# Designing a minibinder against the chaperone ShcN

The target was the type III chaperone protein ShcN, from the Pseudomonas syringae group.

Target sequence: MRPVEAKDRLYQWLRNRGIDAQEGQRHNVRTANGSECLLWLPEQDTSLFIFTQIERLTMPQDNVILILAMALNLEPARTGGAALGYNPDSRELLLRSVHSMADLDETGLDHLMTRISTLAVSLQRYLEDYRRQEQAGKTAQKEPRFLPAVHLTPRTFMT

Starting binder sequence: YEGMTLRELFREAGRLADILKEDPDNEEAREQLLDASREFFRQLGLSDEDDVRKFANLMIMMQ

Structure prediction before any mutation:
Amino acid sequence: MRPVEAKDRLYQWLRNRGIDAQEGQRHNVRTANGSECLLWLPEQDTSLFIFTQIERLTMPQDNVILILAMALNLEPARTGGAALGYNPDSRELLLRSVHSMADLDETGLDHLMTRISTLAVSLQRYLEDYRRQEQAGKTAQKEPRFLPAVHLTPRTFMT
Amino acid sequence: YEGMTLRELFREAGRLADILKEDPDNEEAREQLLDASREFFRQLGLSDEDDVRKFANLMIMMQ
Repeated sequence: MRPVEAKDRLYQWLRNRGIDAQEGQRHNVRTANGSECLLWLPEQDTSLFIFTQIERLTMPQDNVILILAMALNLEPARTGGAALGYNPDSRELLLRSVHSMADLDETGLDHLMTRISTLAVSLQRYLEDYRRQEQAGKTAQKEPRFLPAVHLTPRTFMT
Repeated sequence: YEGMTLRELFREAGRLADILKEDPDNEEAREQLLDASREFFRQLGLSDEDDVRKFANLMIMMQ
């Protein structure tokens, strides 16, 4: 496949989905489940790069998340062949995948975007659940659980 | 777990985490998960026990 053929295939897919593909090598695509993906087809290339933000991290508290991400990259089957990365300038944990445009028709691109966005949402939800569990554990250790439930009414709200 | 590579330790931690997701009260599996995670961290030059426990929790949630 020639680079111009790869570009034409991507632009046709973008146009068929109502996405403005006027110029440049980078295209932002919002999926049906609300994930925003950056599609990058470098000049003179037939490899499509797809980046999806998972979460913005707070360092050093989130060091464990980076350790887990690096370990997950040892098991590409768990990430569907994608890799996790961290941009220290933006503090973003990212999911990146790379695909040959020669192997992708219009249906294949649709399936690919669905798979990547589903994985991204799953990772985001796991981290949200982790953070909720961490916050709940800290609160339970500091205060008795019974006090907030007893004062839910507006009259006790004056307390 | 001495003598295992980081990749082997991560796979073992994943196996134990999978058991614990299905059987959360399995104290033997939980102790083994913490031991594997601790050795994984030790080989990275890390020893913070709170971070070891957080890593083990993340492993279970990711199953």

Every structure and outcome here was computed rather than measured, with each effect on binding read from a prediction of the complex.

## Binder helix 1, opposite Ala71 and Glu75

Trial 1 was Phe10Val, in the binder's first helix, and predicted binding improved. With phenylalanine there, the starting design had no reliable placement on the target. With valine it found one, and the new side chain rested against the target's Ala71 and Glu75. Alanine is tiny, so a helix can come close to it, provided nothing bulky sticks out in between. That was probably what valine allowed, and this design became the running best.

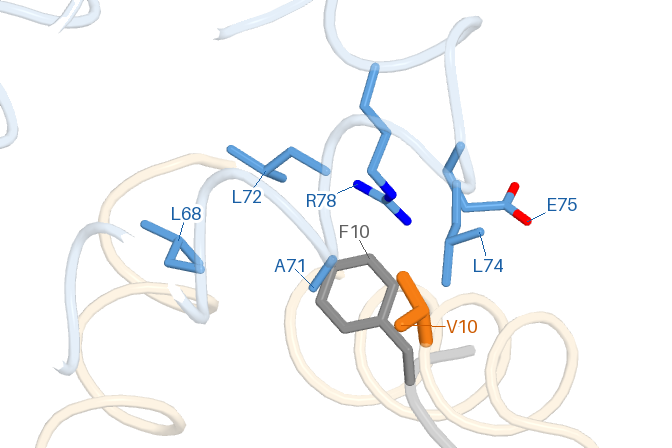
Phe10Val near the target's Ala71, Leu74 and Glu75, with the old side chain in gray, the new one in orange and target residues in blue. Throughout, dashed lines are the polar contacts of just the one model drawn; the text counts only contacts that most of the models share.

In trial 2, Val10Leu made the modelled interaction much weaker. Valine's contacts with the target's Ala71 and Glu75 gave way to a complex with no dependable arrangement. Leucine is only one carbon larger, but it branches farther from the backbone and reaches farther out. So hydrophobicity alone was evidently not enough, and the space seemed to be tight. Valine stayed.

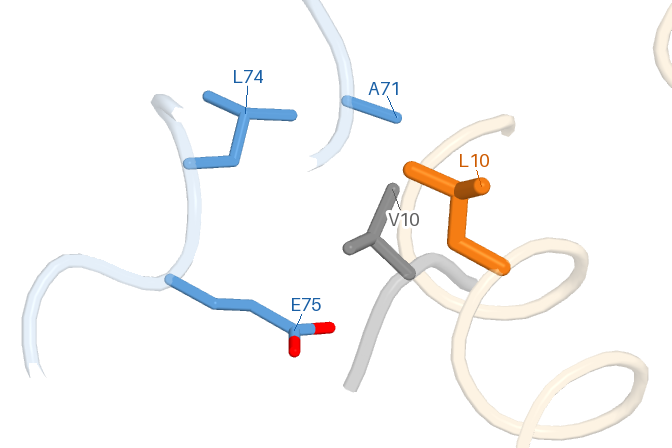
Val10Leu beside the target's Ala71, Leu74 and Glu75.

## The surface around Val64, Ile67 and Leu68

Trial 3 tested Leu58Trp in the binder's third helix, and predicted affinity was far lower. The leucine had nestled among the target's Val64, Leu68 and Tyr130, whereas the tryptophan version could not be placed with confidence. Tryptophan offers plenty of nonpolar surface, but as a large, rigid double ring, which probably could not fit among those neighbours. The swap was dropped.

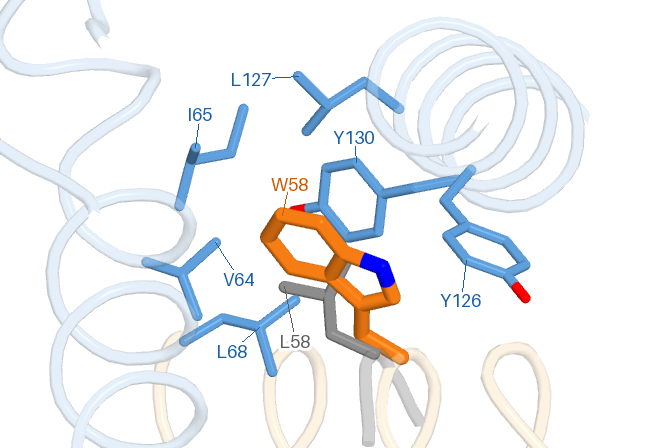
Leu58Trp among the target's Val64, Ile65, Leu68 and Tyr130.

With Leu46Met, in a binder loop, trial 4 reduced predicted binding. Both side chains lay against the target's Ile67, so the contacts don't explain the loss. Methionine is more flexible and may have paid more to hold still for the same contact, but that is a guess. Leucine remained.

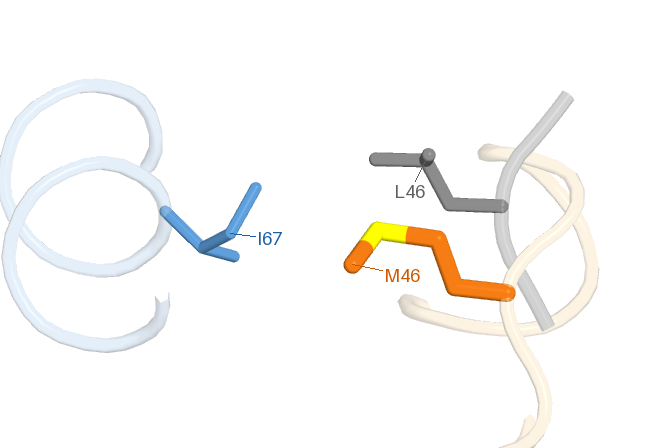
Leu46Met next to the target's Ile67.

## The stretch from Val64 to Arg78

Trial 5 changed the binder's last residue, Gln63Phe, and the modelled interaction got stronger. Glutamine had made a hydrogen bond to the target's Arg78. Phenylalanine lay across the target's Ala71, Leu72, Glu75 and Arg78, and still hydrogen-bonded to that arginine through its backbone. Remember that glutamate and arginine have nonpolar stems, which a flat ring can cover, and that added packing plausibly explains the gain.

The binder also shifted. Its Val10 traded the target's Glu75 for Leu74, its Lys54 lost contact with the target's Tyr130, and its Lys21 came near the like charge of Arg78. Phe63 joined Val10 in the running best.

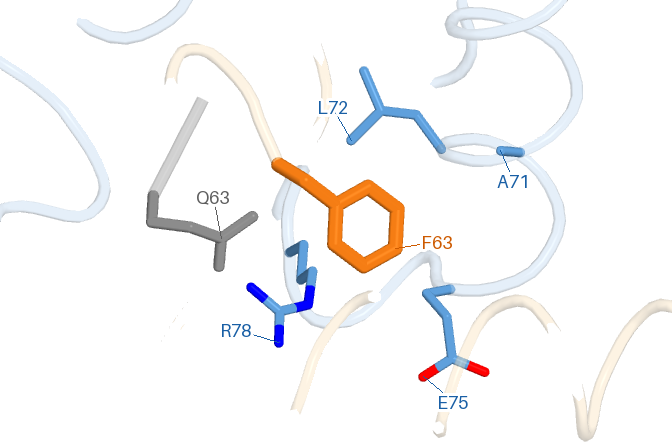
Gln63Phe with the target's Ala71, Leu72, Glu75 and Arg78, the old binder laid onto the new pose.

Val10Phe, in trial 6, sharply lowered predicted affinity. Valine had been touching the target's Ala71 and Leu74, and restoring the original ring left the binder without a convincing placement. Even with Phe63 present, position 10 apparently had no room for it, so the swap was discarded.

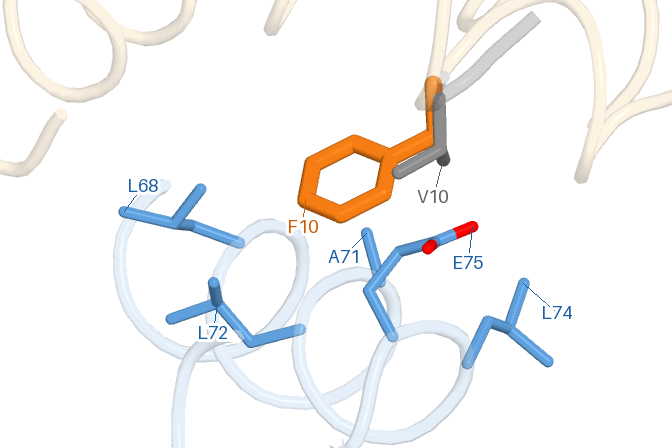
Val10Phe near the target's Ala71, Leu74 and Glu75.

Trial 7 tried Phe41Trp in the binder's second helix, and the modelled interaction weakened. Phenylalanine had touched the target's Ile67, while tryptophan reached both Ile67 and Val64. The binder's Met61 also picked up the target's Gln133. Notice that touching more of the target did not help. The larger ring may have fitted less comfortably, though the contacts don't show why, and Phe41 was retained.

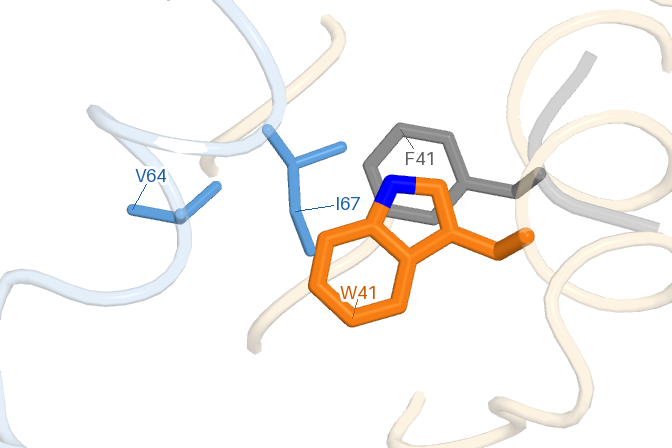
Phe41Trp beside the target's Val64 and Ile67.

For trial 8 the swap was Phe63Arg, and predicted binding was greatly reduced. The arginine formed a salt bridge with the target's Glu75 and still touched Arg78, but it put a positive charge right beside that positive residue. Gone were the ring's packing on Ala71 and Leu72 and the backbone hydrogen bond.

Meanwhile the binder's Arg11 lost its own salt bridge to Glu75, so one ion pair had simply replaced another. The binder's Val10 regained Glu75 and its Lys21 moved away from Arg78, but the lost packing and new repulsion probably mattered more. Phenylalanine kept its place.

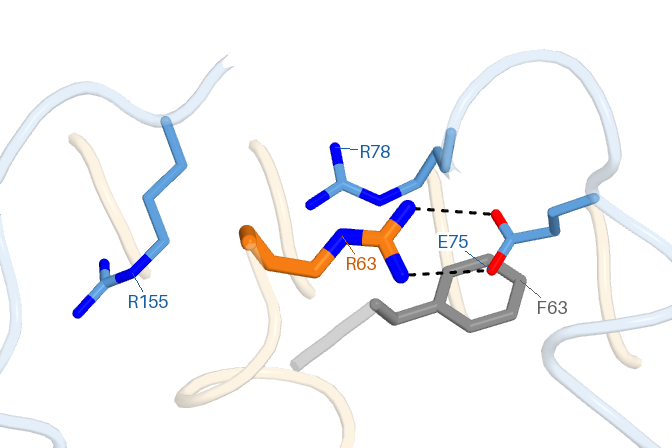
Phe63Arg with the target's Glu75 and Arg78, the old binder laid onto the new pose.

## Salt bridges at Glu134 and Arg78

Trial 9, Arg53Val in the binder's third helix, left predicted binding essentially unchanged. Arginine had formed a salt bridge with the target's Glu134, and valine touched the target's Leu147 instead. The binder moved somewhat, bringing its Met61 against the target's Gln133. Either the salt bridge was worth little, as is common when water competes for the charges, or the new packing made up for it. The running best kept Arg53.

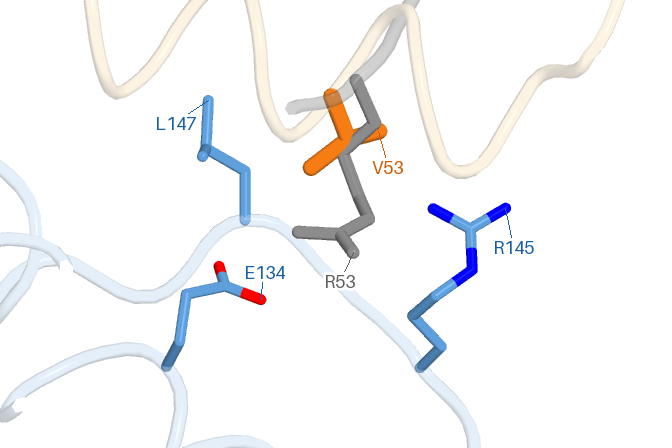
Arg53Val near the target's Glu134, Arg145 and Leu147.

Predicted affinity was lower in trial 10, which made the swap Asp18Glu in the binder's first helix. Both acids formed a salt bridge with the target's Arg78. With glutamate, however, the binder's Val10 lost the target's Leu74, and its Lys21 no longer sat close to Arg78. Easing that repulsion ought to have helped, so perhaps the longer side chain held the helix slightly away at the expense of packing. Aspartate stayed.

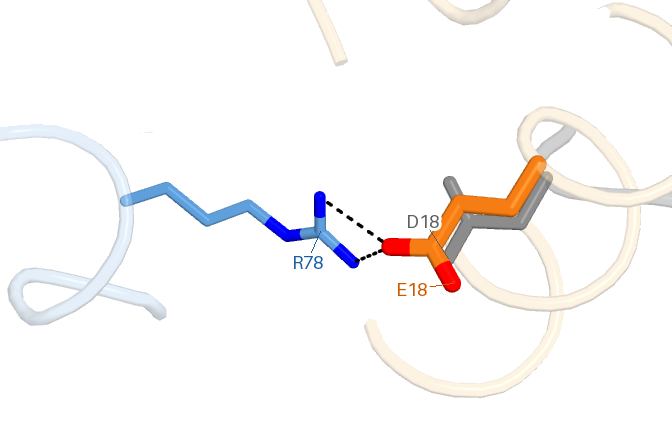
Asp18Glu facing the target's Arg78.

## Nonpolar contacts on Ile65, Ile67 and Leu68

Trial 11 introduced Leu58Phe, and the modelled interaction became far weaker. In the running best, this leucine was surrounded by the target's Val64, Ile65, Leu68 and Tyr130. With phenylalanine, no trustworthy arrangement emerged. Taken with the tryptophan result, this suggested a recess that suits leucine's shape and cannot take an aromatic ring. Leu58 was kept.

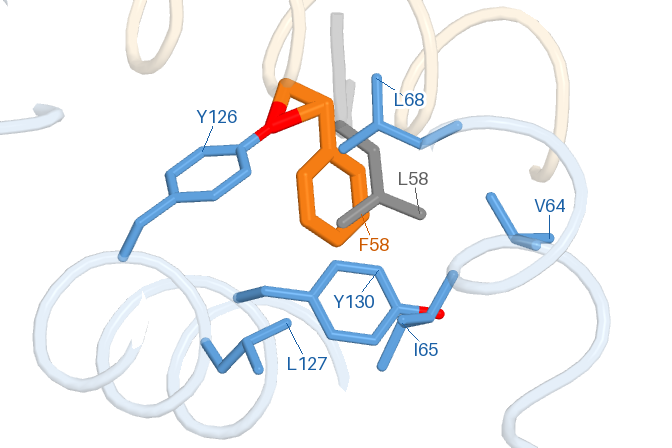
Leu58Phe among the target's Val64, Ile65, Leu68 and Tyr130.

In trial 12, Phe40Gln in the binder's second helix made no real difference to predicted binding. The ring had rested on the target's Ile67, while glutamine made no lasting contact. As the binder resettled, its Phe41 and Asp51 reached the target's Val64, its Leu46 left Ile67, and its Phe55 left Ala71. Those gains and losses may have cancelled, which would make Phe40 a dispensable contact. The swap was not carried forward.

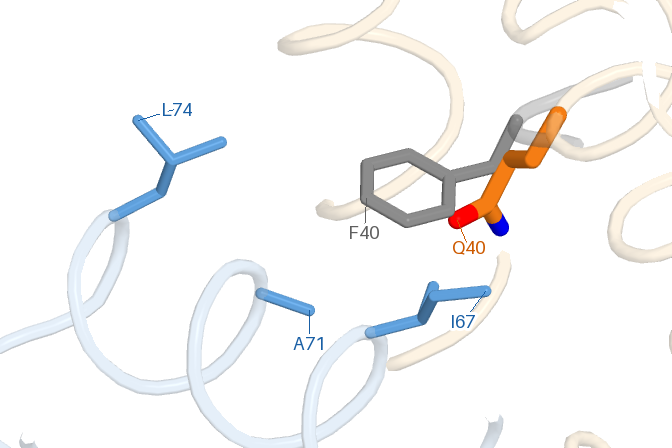
Phe40Gln near the target's Ile67, Ala71 and Leu74.

## Binder helix 3, toward Tyr126 and Tyr130

Met61Ile was the swap in trial 13, and predicted affinity was higher. Methionine had lain against the target's Asp129 and Tyr130. Isoleucine kept Tyr130 and exchanged the charged aspartate for Tyr126. A compact, branched hydrocarbon against two aromatic rings is a natural match, and probably a better one than a flexible chain beside an acid. Ile61 entered the running best alongside Val10 and Phe63.

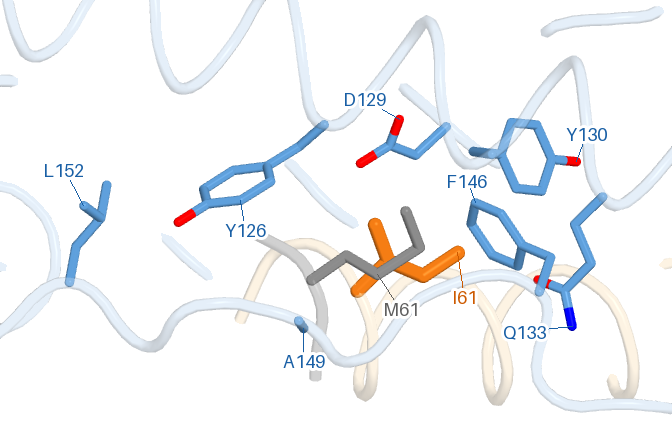
Met61Ile with the target's Tyr126, Asp129 and Tyr130.

Next door, trial 14 made Met62Ser, and predicted binding fell steeply. Methionine had reached the target's Leu68, Tyr126 and Leu127, but the short, polar serine only grazed Tyr126. Other contacts changed too: the binder's Ile61 lost Tyr126, its Phe63 lost Ala71, and its Phe40 moved from Ile67 to Ala71.

The binder's Val10 did gain the target's Glu75, and its Gly14 made a backbone hydrogen bond to Arg78, but neither made up the loss. Methionine seemed to be an anchor that filled a nonpolar hollow and positioned its neighbours, and it stayed.

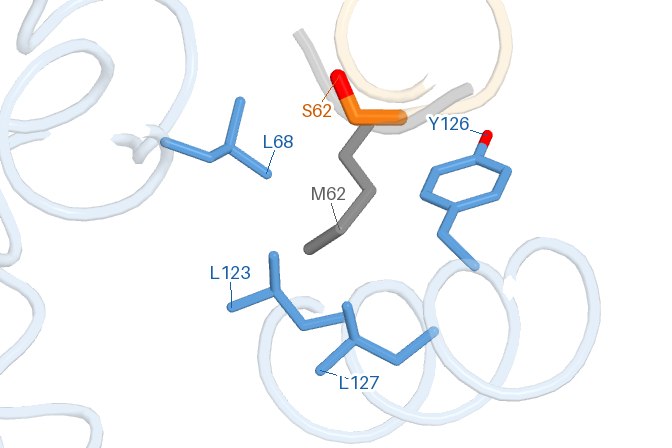
Met62Ser among the target's Leu68, Tyr126 and Leu127.

The modelled interaction got weaker in trial 15, with Ile60Leu. Neither side chain held a consistent contact with the target, so the effect was presumably indirect. The binder's Phe63 lost the target's Ala71, and its Val10 slid from Leu74 to Glu75. A small change in how the helix sat could account for that, though the cause was unclear. Isoleucine was retained.

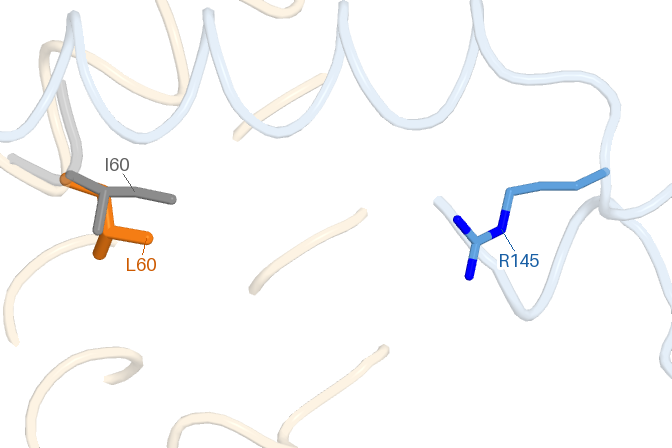
Ile60Leu with the target's Arg145.

## Binder position 10 and the target's Ala71

Trial 16 tested Val10Phe with Ile61 now present, and predicted affinity was much lower. This time the complex did settle. Where valine had touched the target's Ala71 and Leu74, the ring contacted Leu68, Ala71, Leu72 and Glu75.

But the binder shifted as well. Its Asp18 lost the salt bridge to the target's Arg78, its Lys21 moved away from that arginine, and its Met59 came off Leu68. The ring apparently won its own contacts by displacing others, which again pointed to limited room. Valine remained.

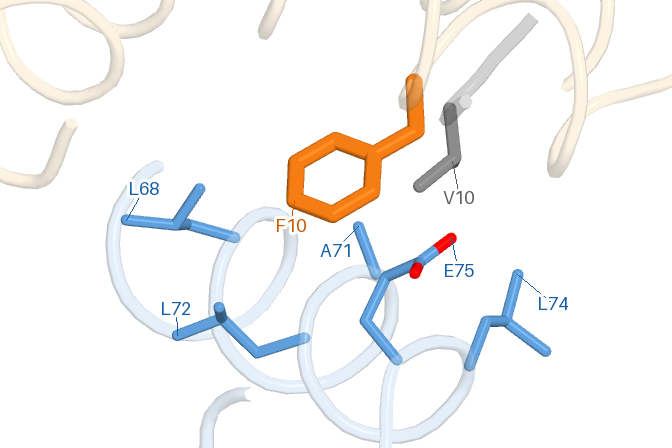
Val10Phe with the target's Leu68, Ala71, Leu72 and Glu75.

## The whole interface

The overall best design was the one from trial 13, carrying Phe10Val, Gln63Phe and Met61Ile. Its predicted binding was greatly improved over the start, and its interface was modelled with confidence.

Final binder sequence: YEGMTLRELVREAGRLADILKEDPDNEEAREQLLDASREFFRQLGLSDEDDVRKFANLMIIMF

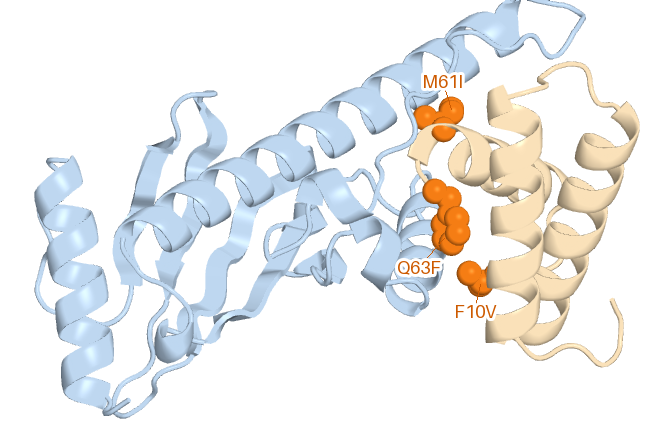
The whole final complex, with the target in pale blue, the binder in pale orange and the side chains that differ from the start as orange spheres.

So what did this target want? The predictions favored a closely fitted nonpolar surface on the binder's third helix and tail. That meant leucine at 58 against the target's Val64, Ile65, Leu68 and Tyr130, and branched isoleucine at 61 against Tyr126 and Tyr130. It meant long, nonpolar methionine at 62, reaching Leu68, Tyr126 and Leu127, and an aromatic ring at 63, spanning Ala71 to Arg78. The binder's Lys54, Phe55 and Met59 added packing but were never varied.

On the binder's first helix, the predictions favored compact valine at 10, facing the target's Ala71 and Leu74, and short, acidic aspartate at 18, paired with Arg78. The binder's untested Arg11 paired with Glu75. Against the target's Ile67, the binder's Phe41 and Leu46 were preferred to their replacements, while binder positions 40 and 53 each tolerated a very different side chain.

The swaps to avoid, according to the predictions, were above all leucine or phenylalanine at 10, an aromatic ring at 58, a small polar residue at 62, and a positive charge at 63 beside the target's Arg78. Even mild swaps at 18, 46 and 60 carried a predicted cost, and reaching more of the target was no substitute for fitting it.